Reshaping an antibody against a Herbaspirillum DUF2384 protein

The target was a DUF2384 domain-containing protein from Herbaspirillum, possibly just one domain of it, with this sequence: MQNPKFETAPIFANNVSGFLAFLRIDEESTIISPRRFSLALSIDVRTLAADAAIHQNTILHAPASESVQRHLRDSLRIIRASIDISGHVEKSIFWYKNSHIPLFDYMTAQTLVSKGRTDDLMRYLQSLDIGFTG

The binder was an antibody Fv, a paired heavy and light variable domain, which began as: VH: EVKLEESGGGLVQPGGSMKLSCVASGINFRVRYFSWVRQSPEKGLEWVAEILSKLVGSATHYAASVKGRFTISRDDSKSSVYLQMNNLRPEDTGIYYCTTNNLLFYVMAYWGQGTSLTVSS VL: DIVLTQSPASLAVSLGQRATISCRASESLDDHEYMWLNWFQQRPGQPPKLLIYATSLRASGVPARFSGSGSGTDFSLNIHPMEEDDTAMYFCQQSGPHTKTFGGGTKLEIK

The two are predicted to dock like this:
Amino acid sequence: MQNPKFETAPIFANNVSGFLAFLRIDEESTIISPRRFSLALSIDVRTLAADAAIHQNTILHAPASESVQRHLRDSLRIIRASIDISGHVEKSIFWYKNSHIPLFDYMTAQTLVSKGRTDDLMRYLQSLDIGFTG
Amino acid sequence: EVKLEESGGGLVQPGGSMKLSCVASGINFRVRYFSWVRQSPEKGLEWVAEILSKLVGSATHYAASVKGRFTISRDDSKSSVYLQMNNLRPEDTGIYYCTTNNLLFYVMAYWGQGTSLTVSS
Amino acid sequence: DIVLTQSPASLAVSLGQRATISCRASESLDDHEYMWLNWFQQRPGQPPKLLIYATSLRASGVPARFSGSGSGTDFSLNIHPMEEDDTAMYFCQQSGPHTKTFGGGTKLEIK
Repeated sequence: MQNPKFETAPIFANNVSGFLAFLRIDEESTIISPRRFSLALSIDVRTLAADAAIHQNTILHAPASESVQRHLRDSLRIIRASIDISGHVEKSIFWYKNSHIPLFDYMTAQTLVSKGRTDDLMRYLQSLDIGFTG
Repeated sequence: EVKLEESGGGLVQPGGSMKLSCVASGINFRVRYFSWVRQSPEKGLEWVAEILSKLVGSATHYAASVKGRFTISRDDSKSSVYLQMNNLRPEDTGIYYCTTNNLLFYVMAYWGQGTSLTVSS
Repeated sequence: DIVLTQSPASLAVSLGQRATISCRASESLDDHEYMWLNWFQQRPGQPPKLLIYATSLRASGVPARFSGSGSGTDFSLNIHPMEEDDTAMYFCQQSGPHTKTFGGGTKLEIK
């Protein structure tokens, strides 16, 4: 439901399950809430629409549509893979939005997802995670 | 814990050569980026060179002041980074630090203790 | 290359007070895609240690009394409250795909 203009996301820190649960429309659904996703990332609907190449009205009035959900799932795949490495939700969200990746011409993860490069970025993140302690 | 240990510094005459080594432990070496940074009283901290991971083709970049004279390389099987320095000059004198990133961020997150190079006749 | 000018060169601050170190870039960092402003601390006899990255984010283990801010050409590092262990050299750094440069350093000590 709509909330007051001062609503903010909780701090999740290392609570990955809490983060993922916060993003769902309800506990029994796999549908990701675009509103809660935007709150967690500190972005507005205009930015989300631009990232997804989707009209804002589709996000607002058809949040469960496949086009909206595909973008949210792609984004979340990357953020979750990053959390597996960092151990920290907010640091991984910051990384997703702001950190430059030399392999991809110094683009951010957010830009790469917007450009349809999600699978390439997933392979990259998996390569970082392979085979090391500590 | 991440540990970087430099070696190979010493006294060398102008025009001479020296090879520095940096051995890394406590990290997934093959996915890390490395840099050499030097420090002197006259110039302060100065980035010298970087070498990226094998995923980025082990691409190298150099400061203009050392390009053509210095070569950074890595041997992933030995968890080591090297700096071959040729045609050394007095202005190359300083403490040379090895640095590496953390896994996600392109920043100089970890530093070794440094090895001292003096270029003097 | 982007030149970073730090001021002051030396600063003495009483325990518990605020220390402010400035870093000015010769060009706006906003005009250069993917360039970050970072801060390093170097205690006597030790290597540099990453303190702040991306203008304002604290590195792991850095206490909240360290904060960074700025944009464009003007950046600052704040330390409040000042503690004895903060006596060190502080360096700003510009880091991007093509260049990495450091400021000249600021010596911070207890008054």

The site lay on target helices spanning roughly Ser82 to Asn98 and Tyr124 to Leu128, and on nearby loops that include His100, Pro102 and Tyr106. Numbering runs sequentially along each chain, not by an antibody convention. All structures and outcomes here were computed predictions, and none was measured experimentally. Each mutant was built on the best design so far, the incumbent, and compared with it.

The first mutant, heavy Gly26→Trp with light Ala59→Ser, scored above the starting design. In CDR-H1, the glycine had only grazed target Phe132, while tryptophan also brushed Thr133 and Gly134. Light Ser59, in CDR-L2, came within reach of target Lys91, and neighbouring light Arg58 gained a backbone hydrogen bond to that lysine. Heavy Leu104 added target Ser82, though three aromatic contacts elsewhere lapsed. Neither swap could be credited alone, and both entered the incumbent.

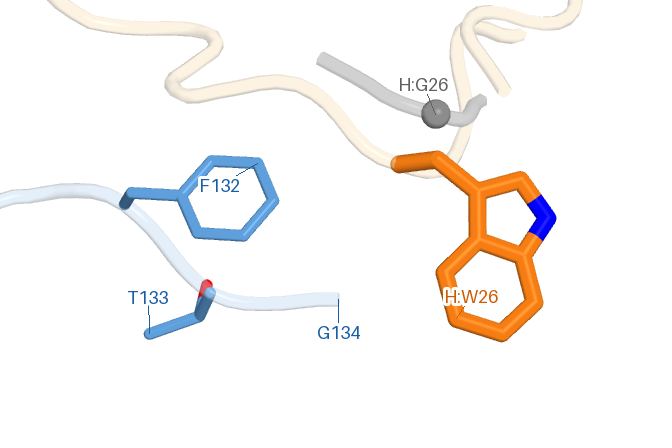
Heavy Gly26→Trp beside target Phe132, Thr133 and Gly134, with the old side chain gray, the new one orange and target residues blue. The close-ups each come from a single predicted structure, whose polar contacts are dashed; the description keeps to bonds found in a majority of the models.

Light Tyr34→Gly, Arg58→Trp and Ser60→Tyr together were expected to hurt. Light Tyr34, in CDR-L1, had rested against target His100 and Tyr106, whereas glycine offered only a backbone hydrogen bond to His100. Light Trp58 added packing against target His88 and Lys91, and light Tyr60 found no lasting partner. Losing the Tyr34 ring may have outweighed the gains.

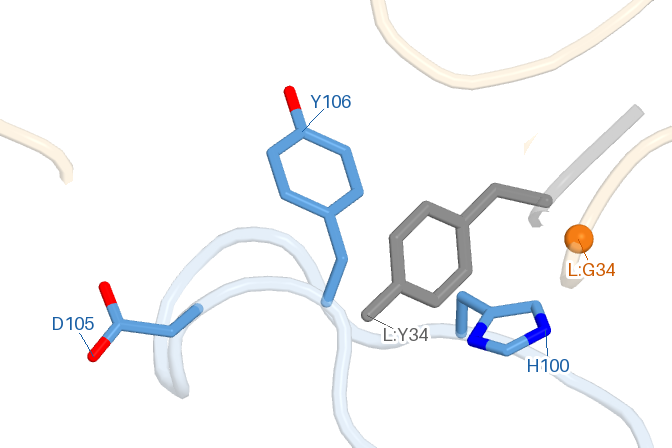
Light Tyr34→Gly near target His100 and Tyr106.

Next came heavy Val56→Phe, heavy Leu103→Ile and light Leu57→Tyr, which scored below the incumbent. Heavy Phe56 met the same target Pro102 and Leu103 as valine. Heavy Ile103, in CDR-H3, extended from target Ile85 to Leu128 and Phe132, and light Tyr57 added target Lys91 to Phe94. However, heavy Leu104 left target Ser82 and heavy Leu55 left Tyr124, so the new contacts may have unsettled existing ones.

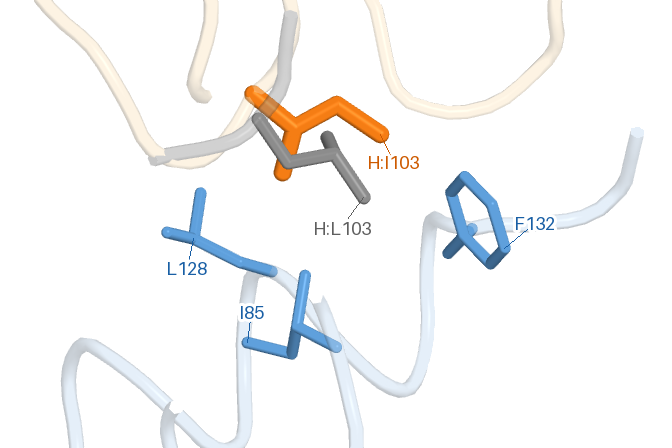
Heavy Leu103→Ile with target Ile85, Leu128 and Phe132.

Pairing heavy Val31→Met with light Ala54→Val was expected to reduce affinity. Methionine, like valine, simply met target Leu128. Light Val54 reached target Asn98 as well as Phe94, but light Trp36 slipped off Phe94 and light Arg58 lost its hydrogen bond. The branched side chain may have crowded that spot.

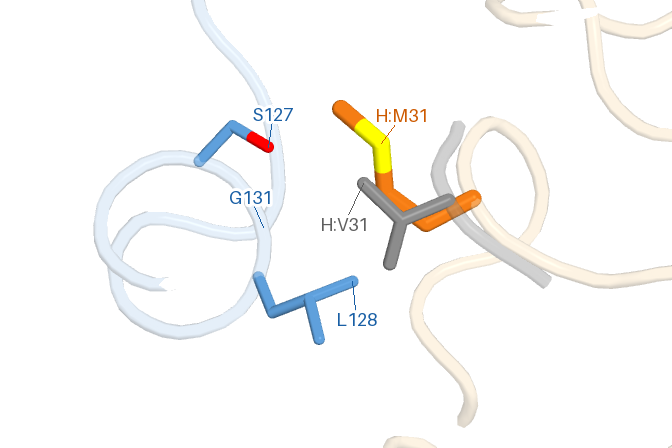
Heavy Val31→Met beside target Ser127 and Leu128.

Heavy Val31→Tyr with heavy Phe105→Trp scored about level with the incumbent and was not kept. Heavy Trp105 spread across target Phe94, Trp95, Asn98 and Ser99, where phenylalanine had held only Trp95. Heavy Tyr31 traded target Leu128 for Tyr124 and Ser127, while heavy Leu55, Val56 and Leu104 each lost a contact. The larger rings apparently rearranged the fit without improving it.

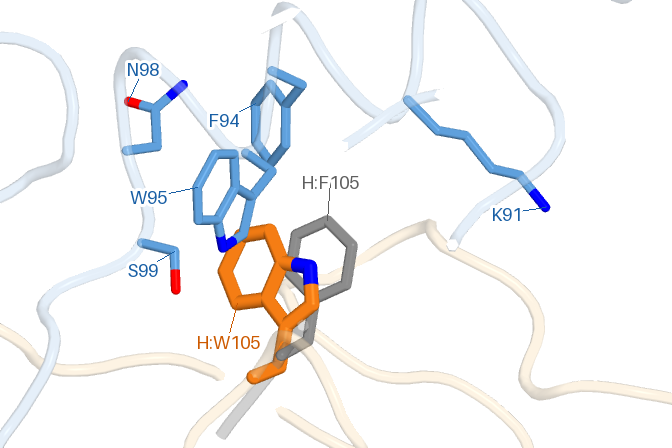
Heavy Phe105→Trp among target Phe94, Trp95, Asn98 and Ser99.

The lone swap heavy Tyr106→Arg was expected to enhance affinity, and it joined the incumbent. This CDR-H3 tyrosine had made no persistent contact, and arginine only skimmed target Pro102 and Tyr106. Heavy Leu52 settled against Pro102 as heavy Leu55 left target Tyr124. A flexible side chain may have let its neighbours seat better, although the contacts did not clearly explain the gain.

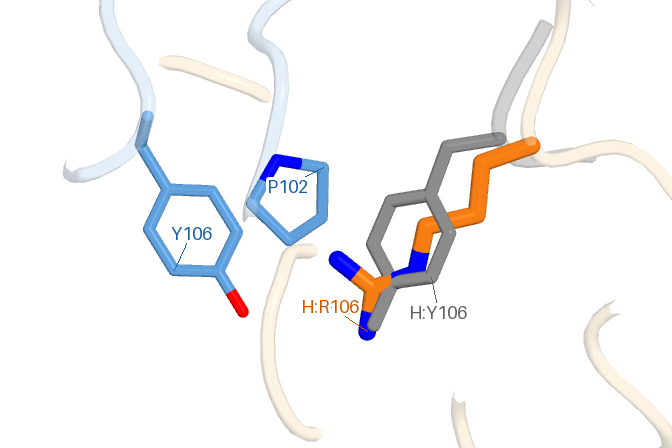
Heavy Tyr106→Arg near target Pro102 and Tyr106.

A mutant carrying light Glu33→Gly, Trp36→Phe and Ser56→Phe scored below this new incumbent. Light Trp36 had bridged target Phe94 and Ser99, but the smaller ring held only Phe94. Light Phe56 also gathered at Phe94, and light Gly33 grazed target Asn98. More rings around one target residue perhaps could not replace tryptophan's reach.

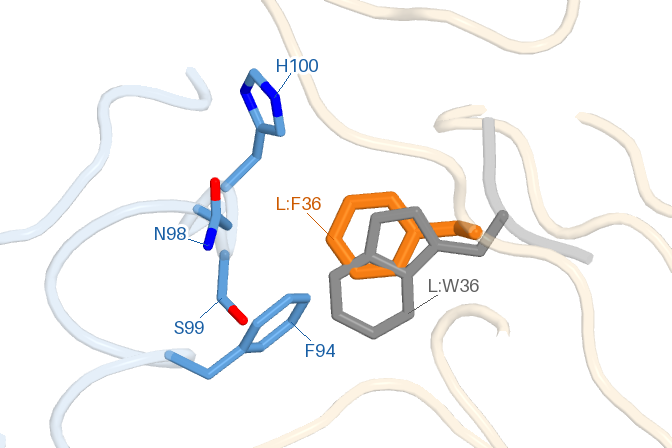
Light Trp36→Phe with target Phe94 and Ser99.

Heavy Leu55→Arg, light Glu33→Gly and light Leu57→Trp were expected to help, and all three were carried forward. In CDR-H2, heavy Arg55 lay against target Leu103 and hydrogen-bonded to Ser127, both of which leucine had merely brushed. Light Trp57 covered target Glu90, Lys91 and Phe94, where leucine had met only Phe94. A broad ring suits the aliphatic stems of such charged residues. Beside light Gly33, light His32 gained a backbone hydrogen bond to target His100, possibly because glycine loosened the loop. The credit could not be divided among the swaps.

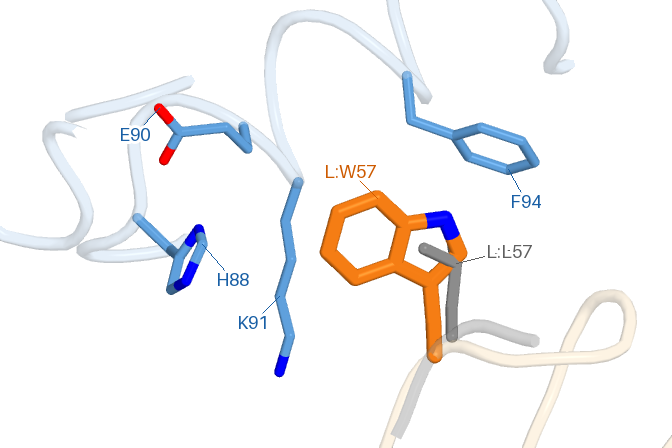
Light Leu57→Trp beside target Glu90, Lys91 and Phe94.

Combining heavy Arg55→Leu with light Tyr34→Phe was expected to hurt badly. Leucine gave up the bond to target Ser127 and the firm contact with Leu103. Light Phe34 moved from target His100 to Phe94, and light His32 lost its bond to His100. The tyrosine's hydroxyl may have helped keep CDR-L1 in place.

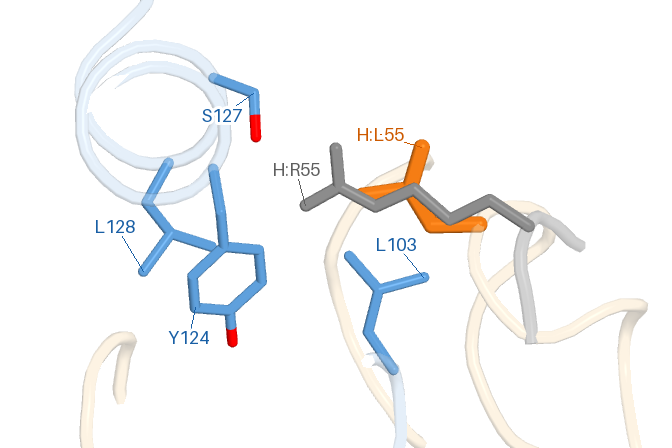
Heavy Arg55→Leu near target Leu103 and Ser127.

Heavy Val31→Asn, light Tyr34→Leu and light Ala54→Ile scored far below the incumbent. Polar heavy Asn31 kept only a slight hold on hydrophobic target Leu128, and light Ile54 gained nothing beyond alanine's contact with target Phe94. Light Leu34 abandoned target His100 for Phe94 and Asn98, and the light His32 bond disappeared again.

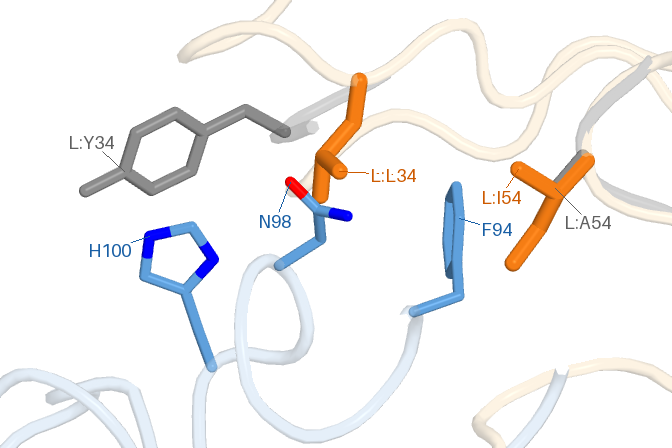
Light Tyr34→Leu and Ala54→Ile near target Phe94, Asn98 and His100, with the old binder superimposed on the new pose.

With heavy Leu104→Asn and light Tyr34→Lys, affinity was expected to fall sharply. No reliable binding arrangement emerged, so the new contacts were unknown. Heavy Leu104 had nestled among target Ser82, Ile85, Ser86 and Trp95, with a backbone hydrogen bond to Trp95. An amide probably suited that partly hydrophobic pocket poorly, though the lost tyrosine could also have contributed.

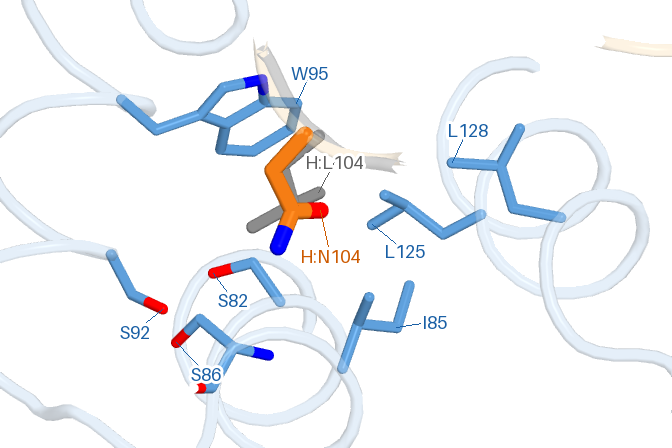
Heavy Leu104→Asn among target Ser82, Ile85, Ser86 and Trp95, with the mutant superimposed on the incumbent's pose.

Heavy Arg55→Thr plus light Ser59→Asp was expected to make little difference, and the incumbent stayed. Threonine lost the bond to target Ser127 and only grazed Leu103, while aspartate, like serine, just skimmed target Lys91. Unless the swaps offset each other, the arginine's contacts were dispensable.

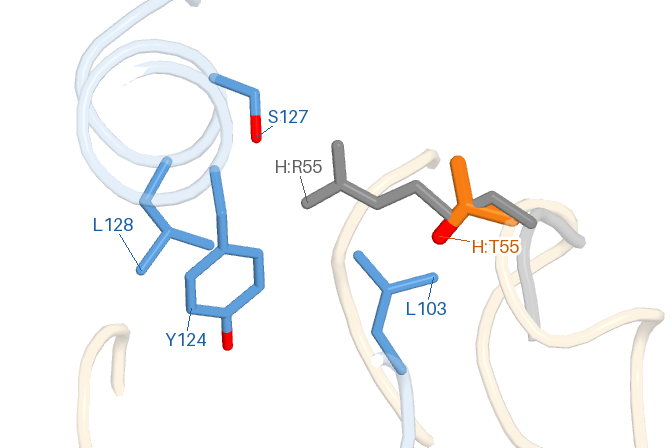
Heavy Arg55→Thr near target Leu103 and Ser127.

The trio of heavy Tyr33→Trp, light Ser59→Arg and light Pro97→Arg scored well below the incumbent. Tryptophan kept tyrosine's contact with target Pro102, but heavy Leu52 lost its own. Neither arginine found a stable partner, forfeiting light Pro97's packing against target Tyr106 in CDR-L3 and light Ser59's faint touch on Lys91, whose charge may have repelled the replacement. The light His32 bond also broke.

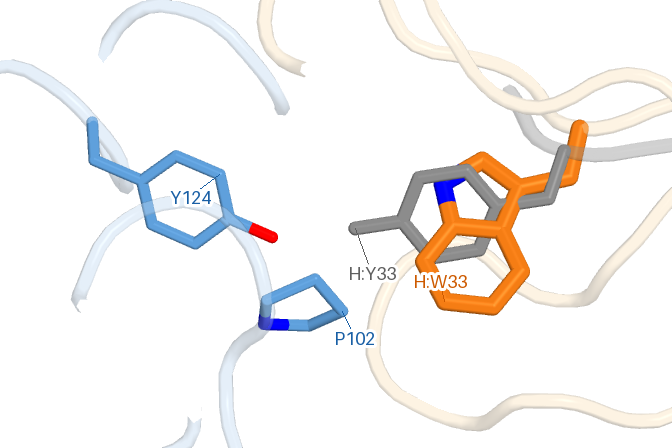
Heavy Tyr33→Trp with target Pro102 and Tyr124.

Affinity was expected to drop with heavy Val56→Ala, light Gly33→Pro and light Trp57→Leu. Alanine lost target Pro102 and scarcely reached Leu103, and light Leu57 retained only target Phe94. Rigid proline may have constrained CDR-L1, where light His32 again released target His100.

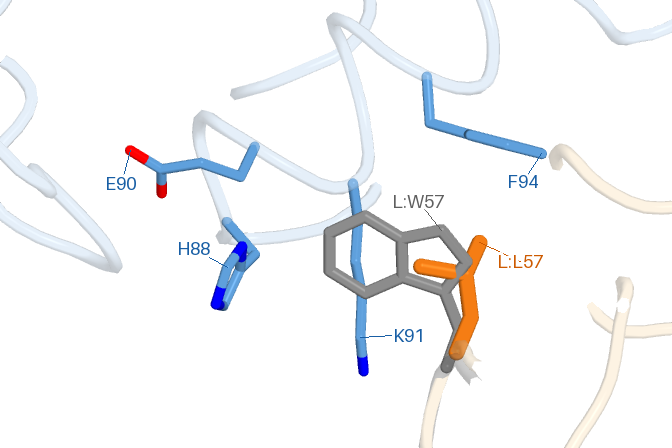
Light Trp57→Leu beside target Glu90, Lys91 and Phe94.

Three reversions, heavy Trp26→Gly, heavy Arg55→Leu and light Trp57→Leu, were expected to hurt. Heavy Trp26 no longer had a steady contact to lose, but the leucines surrendered the bond to target Ser127 and the coverage of Glu90 and Lys91. Light Asp31 bonded to target His100 as light His32 and Tyr34 let go. The decline was milder than when heavy Leu55 accompanied light Phe34, hinting that the tyrosine swap had driven much of that loss.

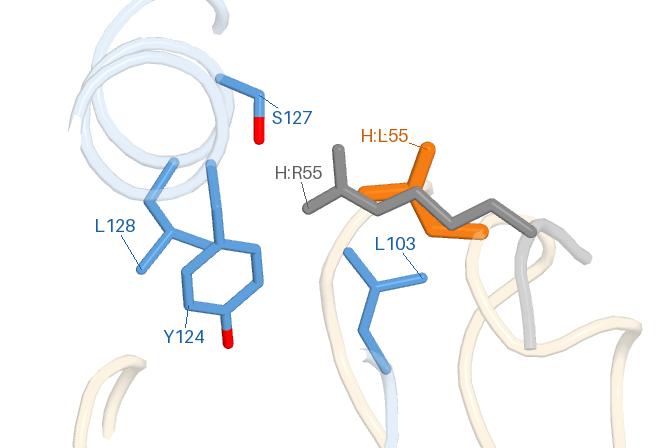
Heavy Arg55→Leu with target Leu103, Tyr124 and Ser127.

Heavy Arg55→Phe, heavy Arg106→Tyr and the framework swap light Tyr53→His scored far below the incumbent. Heavy Phe55 only brushed target Leu103 and Ser127, and light His53 shifted a faint contact from target Lys91 to Phe94. Heavy Tyr106 pressed against target Pro102 and Tyr106, but heavy Leu52 lost Pro102, consistent with the ring competing for space. Light His32 and Arg58 both lost their backbone bonds.

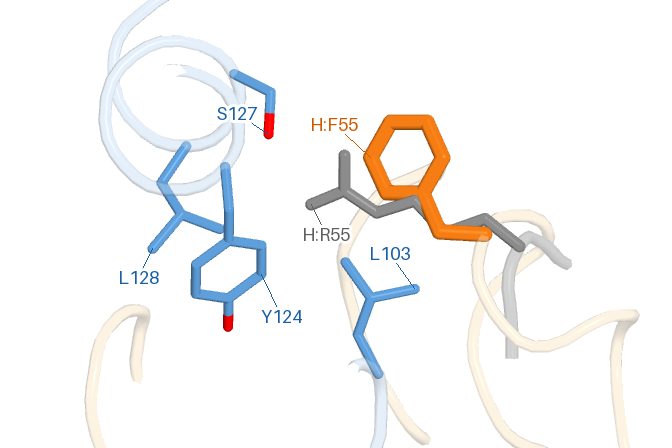
Heavy Arg55→Phe near target Leu103 and Ser127.

Heavy Leu104→Ser, light Gly33→Asp and light Ser60→Asp were expected to reduce affinity greatly. Again the model gave no dependable complex. The two light positions had made only glancing contacts, whereas heavy Leu104 had filled a pocket. Both mutants with a polar residue there lost a defined pose, suggesting that the leucine was an anchor, although neither tested it alone.

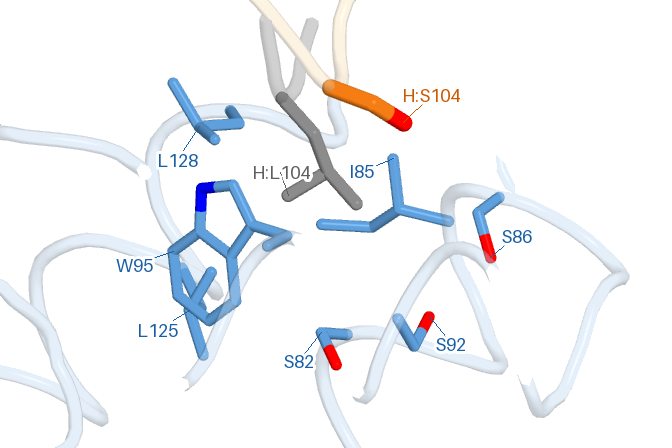
Heavy Leu104→Ser among target Ile85, Trp95 and Leu128, with the mutant superimposed on the incumbent's pose.

The best design overall was the eighth mutant, which scored far above the start and had a confidently predicted interface. It carried heavy Gly26→Trp, Leu55→Arg and Tyr106→Arg, with light Glu33→Gly, Leu57→Trp and Ala59→Ser: VH: EVKLEESGGGLVQPGGSMKLSCVASWINFRVRYFSWVRQSPEKGLEWVAEILSKRVGSATHYAASVKGRFTISRDDSKSSVYLQMNNLRPEDTGIYYCTTNNLLFRVMAYWGQGTSLTVSS VL: DIVLTQSPASLAVSLGQRATISCRASESLDDHGYMWLNWFQQRPGQPPKLLIYATSWRSSGVPARFSGSGSGTDFSLNIHPMEEDDTAMYFCQQSGPHTKTFGGGTKLEIK

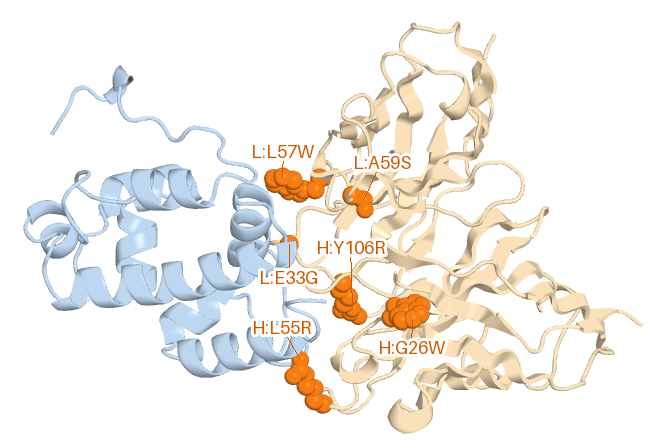
The final complex, with the target pale blue, the binder pale orange and side chains that differ from the start as orange spheres.

For this target, the predictions favored a hydrophobic centre: heavy Leu104 against target Ile85 and Trp95, flanked by heavy Leu103 and an aromatic at heavy 105, with heavy Val31 covering target Leu128. Around target Phe94, they favored broad rings at light 36 and 57 and a small residue at light 54. At target His100, they favored light Tyr34 and the light His32 backbone bond, with glycine between them. Along target Pro102 to Tyr106, they favored keeping heavy Tyr33, Leu52 and Val56 and light Pro97, with arginine over tyrosine at heavy 106 and arginine or threonine at heavy 55. Because most swaps came in groups, these preferences remained inferences. The predictions argued against polar residues at heavy 104, replacing light Tyr34, and adding bulk that displaced established contacts.